# Side-chain replacements in a minibinder for corrinoid adenosyltransferase

Target, corrinoid adenosyltransferase from Bacillota: MKITTKTGDQGSTDVRNQRLEKDHPLIGTLGLIDEVMASFIYAQANYPEKLDEFKDRVQELVLMSAIVAGYKTIDAFKQELITNLETTIDAVQHLDLDWYYPFNDVYRATLNVLRTQVRKMERSIIATFKETTDYPIIRIYVNRLSDYIFALMNKV

Starting binder: PSDEEVEALIEQFLGLADLMFDALPDPDGSNDEPVVEFFALMLLTFLDNNGVDVDYEDEDFDAAREIGQEELEKWREKNQ

Structure prediction before any mutation:
Amino acid sequence: MKITTKTGDQGSTDVRNQRLEKDHPLIGTLGLIDEVMASFIYAQANYPEKLDEFKDRVQELVLMSAIVAGYKTIDAFKQELITNLETTIDAVQHLDLDWYYPFNDVYRATLNVLRTQVRKMERSIIATFKETTDYPIIRIYVNRLSDYIFALMNKV
Amino acid sequence: PSDEEVEALIEQFLGLADLMFDALPDPDGSNDEPVVEFFALMLLTFLDNNGVDVDYEDEDFDAAREIGQEELEKWREKNQ
């Protein structure tokens, strides 16, 4: 299969005002979600026994992407997705958590990179919602997602 | 990227096809178009992230849709 592009040479009618350009906020957000999914997969692949649940996170991000892009309705995004994250977050809330930079700790360093990428994705989604439909349940989910990763970094 | 590198990237993305279709419940199974169009958009986004110059709407989108339709049919055969 070959995707080639000599098509820009012809005077197309430009799909008019509906053309999705590379700088459209939605395209940028989908690109960040793709990057975050890749990082979840990278972490799972390196720590498959500890992070098998990341397979579920990737499926959740695919569904979120489809909703944000307008290809699925919001009622497919169940509250349970948030509650599952909160279970992990709540499990560590009673611990005295000392923050540290995880030098020499590849597992926690991998999770910390992912956490920062999730926060970047969150900002992009919020910005995209200003241009499209705002979905409060997705805002809550992505906010919890970085807390969930932080909780995993701090489990013993 | 060369044509060979683009084809390798497409094959890499297709490794996610089953996960993508599994994650997208379709309460109206009579219309594949939204699922196939979303697949196409995600494939183009992946290629863009990997340095391929893509056009999100014209011939590149149509080619990506055709790939998505083929992958959806494969997924359905496995899930019958």
């Amino acid at each position: 299969m070959k995707i080639t592009t000599k098509t820009g040479d012809q005077g197309s009618t430009d799909v008019r005002n509906q053309r999705l350009e590379k700088d459209h906020p939605l395209i940028g957000t989908l690109g960040l979600i793709d990057e975050v999914m890749a990082s979840f997969i990278y972490a799972q692949a390196n720590y498959p026994e500890k992070l098998d649940e990341f397979k579920d996170r990737v499926q959740e991000l695919v569904l979120m992407s489809a909703i944000v892009a307008g290809y699925k309705t919001i009622d497919a995004f169940k509250q349970e997705l948030i509650t599952n994250l909160e279970t992990t977050i709540d499990a560590v809330q009673h611990l005295d958590l000392d923050w540290y930079y995880p030098f020499n700790d590849v597992y926690r360093a991998t999770l910390n990179v992912l956490r920062t990428q999730v926060r970047k994705m969150e900002r992009s989604i919020i910005a995209t919602f200003k241009e499209t439909t705002d979905y409060p349940i997705i805002r809550i989910y992505v906010n919890r997602l970085s807390d969930y990763i932080f909780a995993l970094m701090n489990k013993v | 990227p060369s044509d060979e590198e683009v084809e390798a990237l497409i094959e890499q993305f297709l490794g996610l096809a089953d996960l993508m279709f599994d994650a997208l419940p379709d309460p109206d199974g009579s219309n594949d178009e939204p699922v196939v169009e979303f697949f196409a958009l995600m494939l183009l986004t992946f290629l863009d992230n990997n340095g391929v110059d893509v056009d999100y709407e014209d011939e590149d989108f149509d080619a990506a849709r055709e790939i998505g339709q083929e992958e959806l049919e494969k997924w359905r055969e496995k899930n019958q």

None of these binders has been made or assayed, so every structure and binding effect is a computed prediction.

## Round 1: isoleucine in place of Leu16

What does isoleucine do here in the binder's first helix?

Prediction: Computed binding is about the same, and the starting design remains the current lead. Both isomers only graze target Ile41. Nearby, binder Phe38 gains packing on target Val62, while binder Leu24 loses it on Val62 and Leu63.

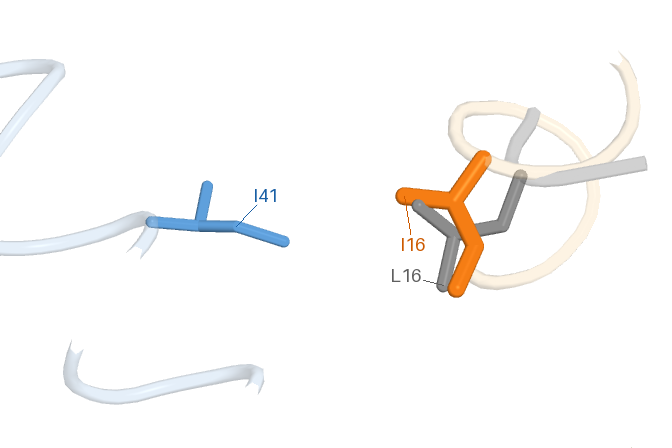
Isoleucine in place of Leu16, with the old side chain gray, the new one orange and target Ile41 blue. In every panel, a dashed line is a polar contact in that particular model; the discussion ignores those that don't recur across predictions.

## Round 2: lysine in place of Asp55

What follows from reversing this binder loop charge?

Prediction: Predicted affinity holds steady, and the replacement is not kept. The salt bridge to target Arg19 disappears, and lysine merely brushes target Gly11. The binder shifts, and its Tyr56 gains packing and hydrogen bonds with target Thr13, which may compensate.

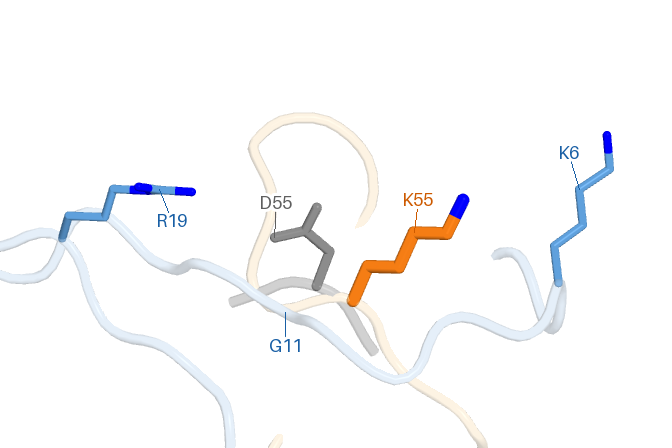
Lysine in place of Asp55, with target Lys6, Gly11 and Arg19.

## Round 3: glycine in place of Leu19

What happens when the binder's first helix loses this side chain?

Prediction: The modelled interface deteriorates, so leucine stays. It rests against target Val58 and Gln59, whereas glycine hardly reaches Gln59. Binder Leu24 also loses contact with target Val62, and binder Pro25 its backbone hydrogen bond to target Lys72. Lost nonpolar surface and glycine's low helix propensity could both contribute.

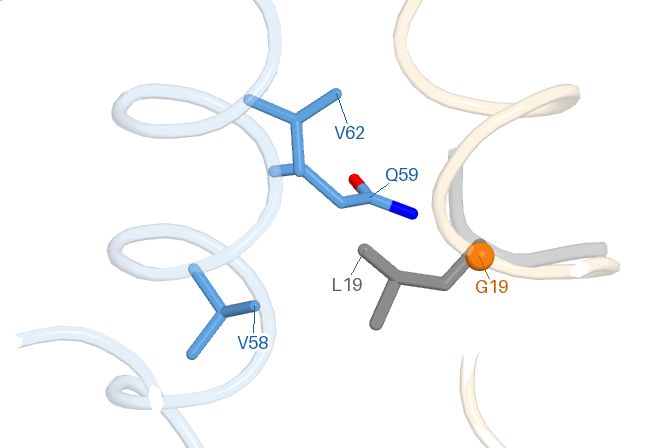
Glycine in place of Leu19, with target Val58, Gln59 and Val62.

## Round 4: valine in place of Thr45, histidine in place of Phe46

How does this pair fare in the binder's second helix?

Prediction: The variant is a better predicted binder and becomes the current lead. Valine sits against target Leu30 as threonine did, with a methyl replacing the hydroxyl, and binder Met42 joins it there. Histidine hydrogen-bonds to target Asp34, which phenylalanine only skimmed. Each seems a closer chemical match to its partner, but their contributions cannot be separated.

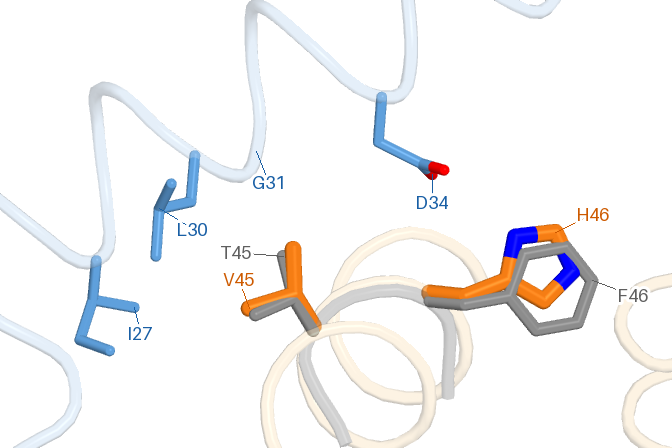
Valine and histidine in place of Thr45 and Phe46, with target Ile27, Leu30, Gly31 and Asp34.

## Round 5: alanine in place of Pro34

How does the binder's second helix respond to alanine here?

Prediction: Computed binding goes up, and alanine joins the current lead. Proline lightly touches target Tyr71; alanine lightly touches that residue and Val15. Such faint contacts do not explain the gain, though alanine may let the helix settle more favorably.

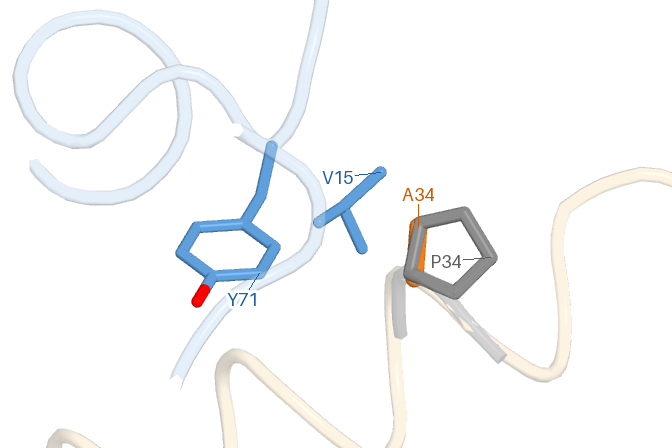
Alanine in place of Pro34, with the old binder laid onto the new pose beside target Val15 and Tyr71.

## Round 6: isoleucine in place of Leu47, leucine in place of Phe61

What do these replacements in the binder's second and third helices do?

Prediction: The design is predicted to bind worse, and both are dropped. Leu47 grazes target Ile3 and Phe61 grazes target Asp14, while neither new residue holds a contact. These small losses leave the cause unclear, and neither replacement can be singled out.

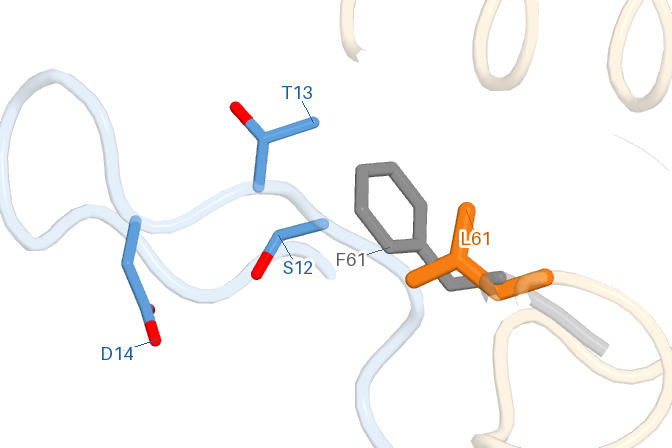
Leucine in place of Phe61, with target Ser12, Thr13 and Asp14.

## Round 7: threonine in place of Ala23

What is the effect of threonine in the binder's first helix?

Prediction: The modelled interface improves, making this the current lead. Alanine packs against target Gln59. With the binder shifted, threonine also hydrogen-bonds to Gln59 and lies against target Val62 and Leu63. Its hydroxyl and methyl appear to suit a spot where an amide borders nonpolar side chains.

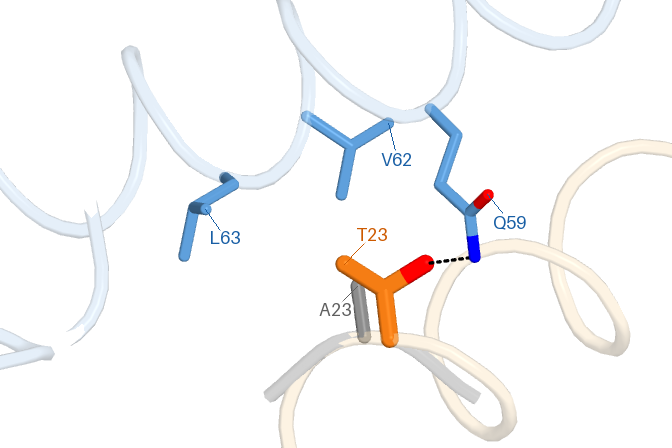
Threonine in place of Ala23, with target Gln59, Val62 and Leu63.

## Round 8: aspartate in place of Glu37

Does the length of this acid in the binder's second helix matter?

Prediction: Predicted affinity is essentially unchanged, and glutamate stays. Both acids lean on target Tyr71, so either length seems sufficient. Binder Glu57 gains a hydrogen bond to the backbone of target Leu20, without evident benefit.

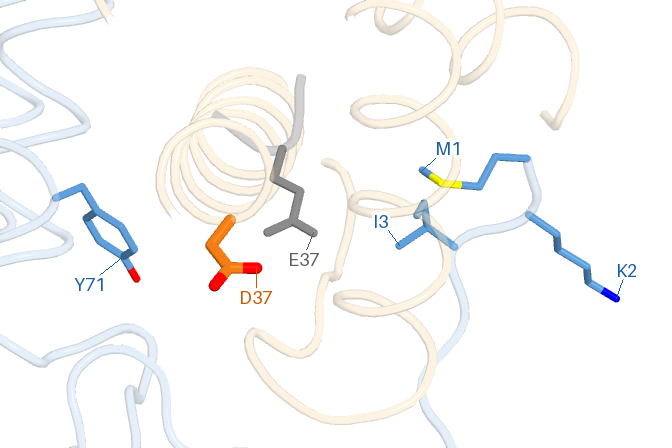
Aspartate in place of Glu37, with target Met1, Lys2, Ile3 and Tyr71.

## Round 9: tryptophan in place of Phe61

How does a larger ring fare in the binder's third helix?

Prediction: The variant is a comparable predicted binder and is not adopted. Tryptophan packs against target Ile3, which phenylalanine now only brushes, but the added contact seems to count for little.

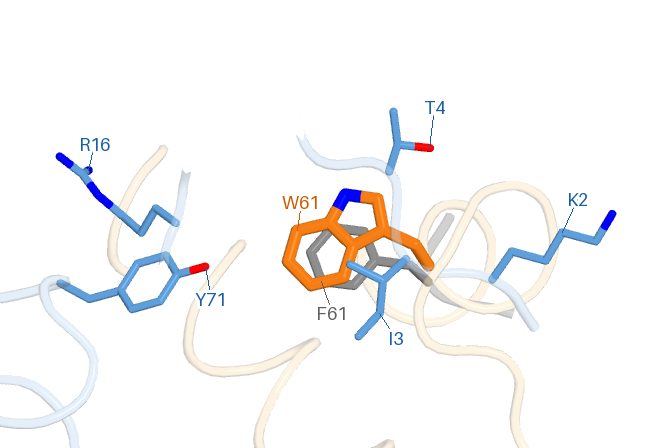
Tryptophan in place of Phe61, with target Lys2, Ile3, Thr4, Arg16 and Tyr71.

## Round 10: alanine in place of Glu33

What comes of removing this charge from the binder's second helix?

Prediction: Computed binding stays level, and the current lead stands. Neither side chain keeps a contact with the target, which fits a position outside the interface.

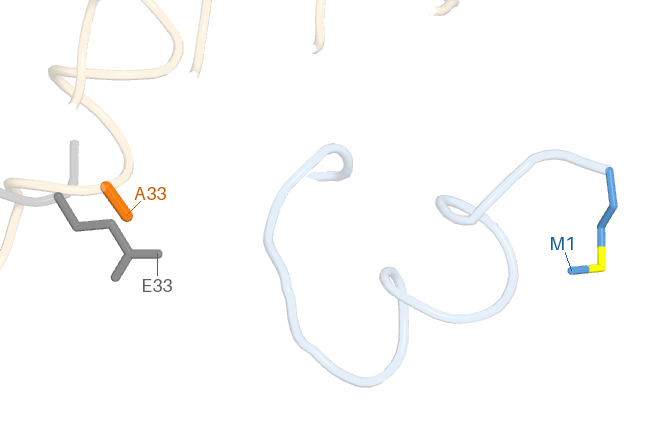
Alanine in place of Glu33, with target Met1.

## Round 11: alanine in place of Thr23, histidine in place of Glu57

What happens when the binder's original alanine returns alongside a loop histidine?

Prediction: Predicted affinity is lower, so neither is kept. Alanine still meets target Gln59 and Val62, but the Gln59 hydrogen bond and Leu63 packing vanish, as does binder Asp26's salt bridge to target Lys72. Histidine packs against and hydrogen-bonds to target Arg19, where glutamate had no lasting contact. Round 7 points to losing threonine as the likely cost, although histidine's own effect is unknown.

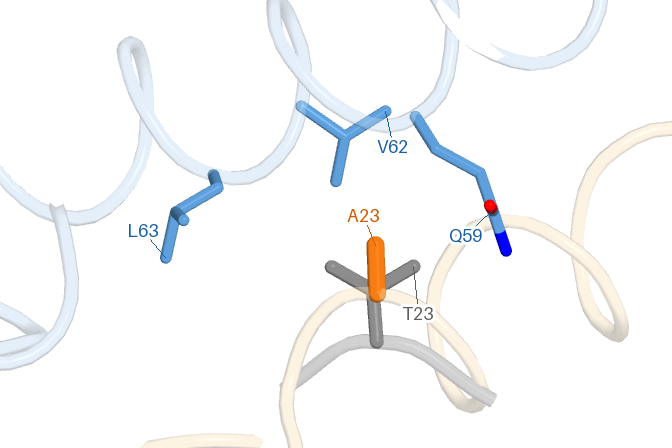
Alanine in place of Thr23, with target Gln59, Val62 and Leu63.

## Round 12: histidine in place of Asn49

How does swapping an amide for a ring affect the binder's second helix?

Prediction: The modelled interface is about as good, and asparagine stays. It hydrogen-bonds to target Asp34 and the Gly31 backbone. Histidine gives up both bonds but keeps packing on Gly31 and adds target Ile27, apparently an even trade.

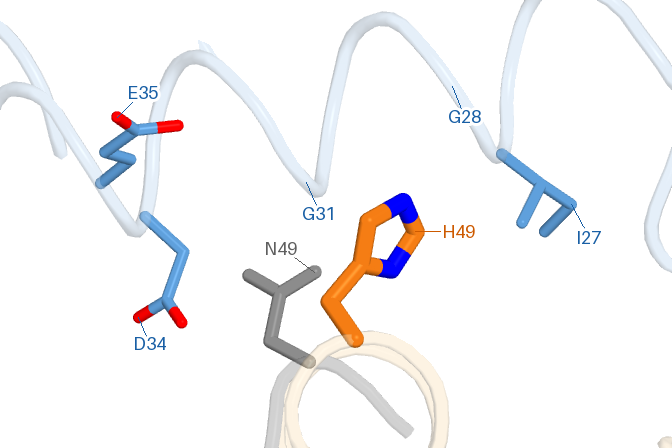
Histidine in place of Asn49, with target Ile27, Gly31 and Asp34.

## Round 13: serine in place of Asp48

What does a small, neutral residue do here in the binder's second helix?

Prediction: The design is predicted to bind about equally well, and the current lead is unchanged. Aspartate packs against target Lys22 and forms a salt bridge with it; serine holds no contact, and the binder shifts. The bridge looks dispensable, perhaps because water competes for both charges.

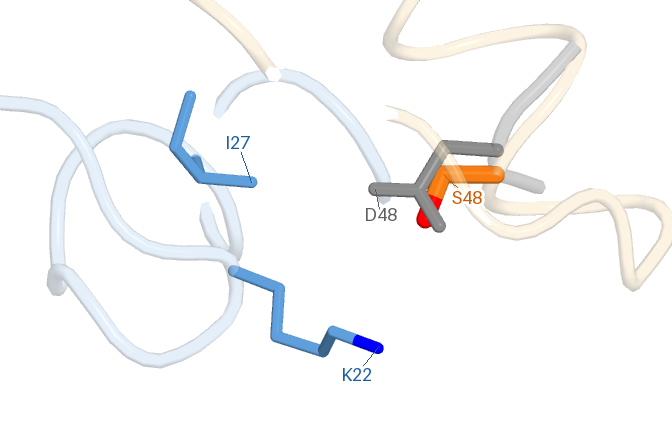
Serine in place of Asp48, with target Lys22 and Ile27.

## Round 14: glutamine in place of Asn31

What follows from lengthening this amide in a binder loop?

Prediction: Computed binding goes down, and asparagine is retained. Only a glancing contact with target Lys72 is lost, too little to explain the result. Asparagine may suit the loop's shape better.

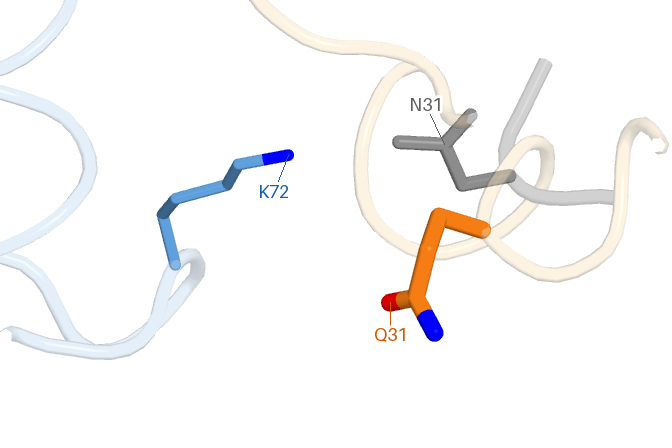
Glutamine in place of Asn31, with target Lys72.

## Round 15: glutamate in place of Leu24

How does a charge fare here in the binder's first helix?

Prediction: The variant is a far poorer predicted binder and is discarded. Leucine nestles against target Val62, Leu63 and Ala66, with a backbone hydrogen bond to Lys72. Glutamate only grazes Lys72. The binder shifts, separating its Thr23 from target Gln59 and breaking its Asp26 salt bridge to Lys72. Burying a carboxylate on this nonpolar patch is probably too costly.

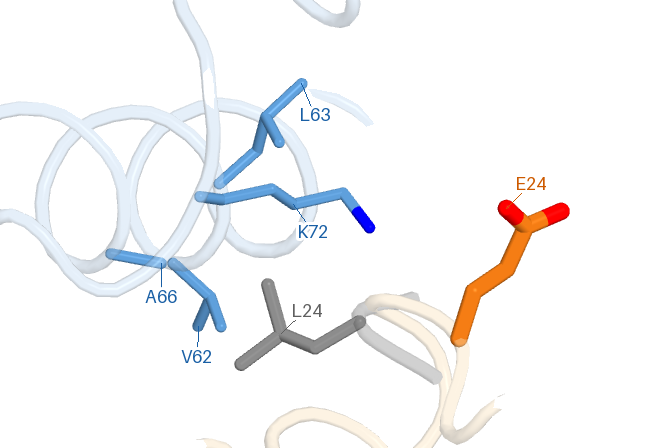
Glutamate in place of Leu24, with target Val62, Leu63, Ala66 and Lys72.

## Round 16: leucine in place of Phe38, proline in place of Glu57

What do these replacements in the binder's second helix and following loop bring?

Prediction: The modelled interface deteriorates, and both are set aside. Phenylalanine spans target Ser65, Ala66, Ala69 and Tyr71; leucine covers only Ala66 and Tyr71, and binder Leu24 loses Ala66. Neither residue at 57 holds a target contact. Reduced coverage is a plausible cause, but proline's backbone constraint could also contribute.

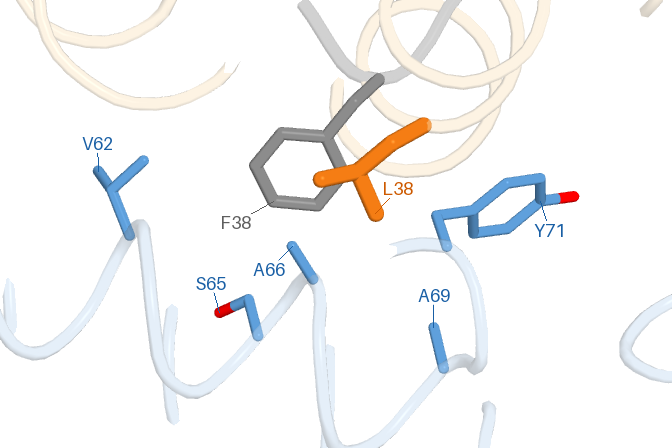
Leucine in place of Phe38, with target Val62, Ser65, Ala66, Ala69 and Tyr71.

## Round 17: phenylalanine in place of Leu24

How does an aromatic ring fare at this binder position?

Prediction: Predicted affinity is lower, so leucine stays. The ring rests on target Ala66 and Lys72 but misses Val62 and Leu63. The binder shifts, losing its Thr23 hydrogen bond and Asp26 salt bridge. Together with the larger loss for glutamate, this suggests that the patch needs both nonpolar character and a fitting shape.

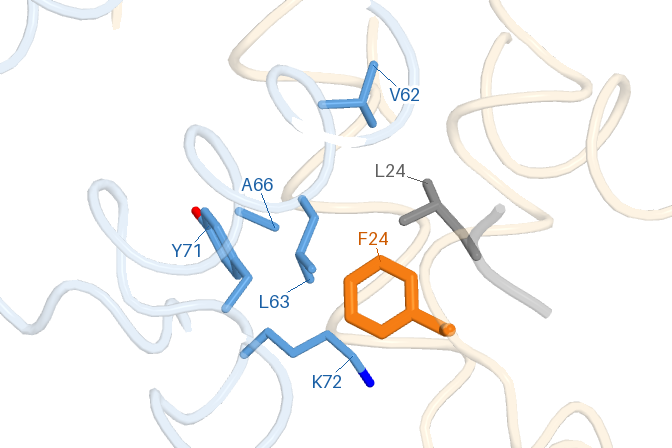
Phenylalanine in place of Leu24, with target Val62, Leu63, Ala66, Tyr71 and Lys72.

## The resulting design

The best design comes from round 7 and carries Thr23, Ala34, Val45 and His46. It is predicted to bind far better than the start, with a confidently modelled interface.

Final binder: PSDEEVEALIEQFLGLADLMFDTLPDPDGSNDEAVVEFFALMLLVHLDNNGVDVDYEDEDFDAAREIGQEELEKWREKNQ

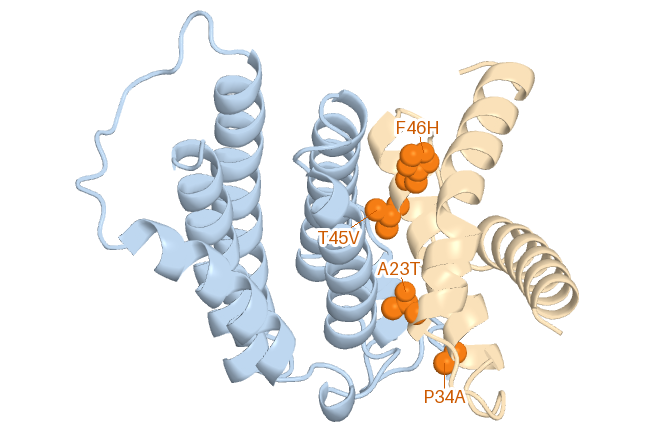
The whole final complex, target pale blue and binder pale orange, with side chains that differ from the start as orange spheres.

## What this target wants from a binder

The predictions favor close coverage of the target helix from Val58 to Ala69. On the binder, that means leucine at 19 and 24, and threonine at 23 to combine packing with a hydrogen bond to target Gln59. Phenylalanine at 38 probably helps by extending the coverage to target Tyr71.

At a second patch, they favor binder Val45 against target Leu30 together with binder His46 bonding to target Asp34, a gain seen only for the pair. Binder Ala34 and Asn31 are preferred for reasons their contacts leave open.

Binder positions 33, 37, 48, 49 and 55 tolerate the replacements tried, even where salt bridges or hydrogen bonds are lost. The predictions argue against glycine at 19, the Ile47 and Leu61 combination, phenylalanine at 24 and, most strongly, glutamate at 24.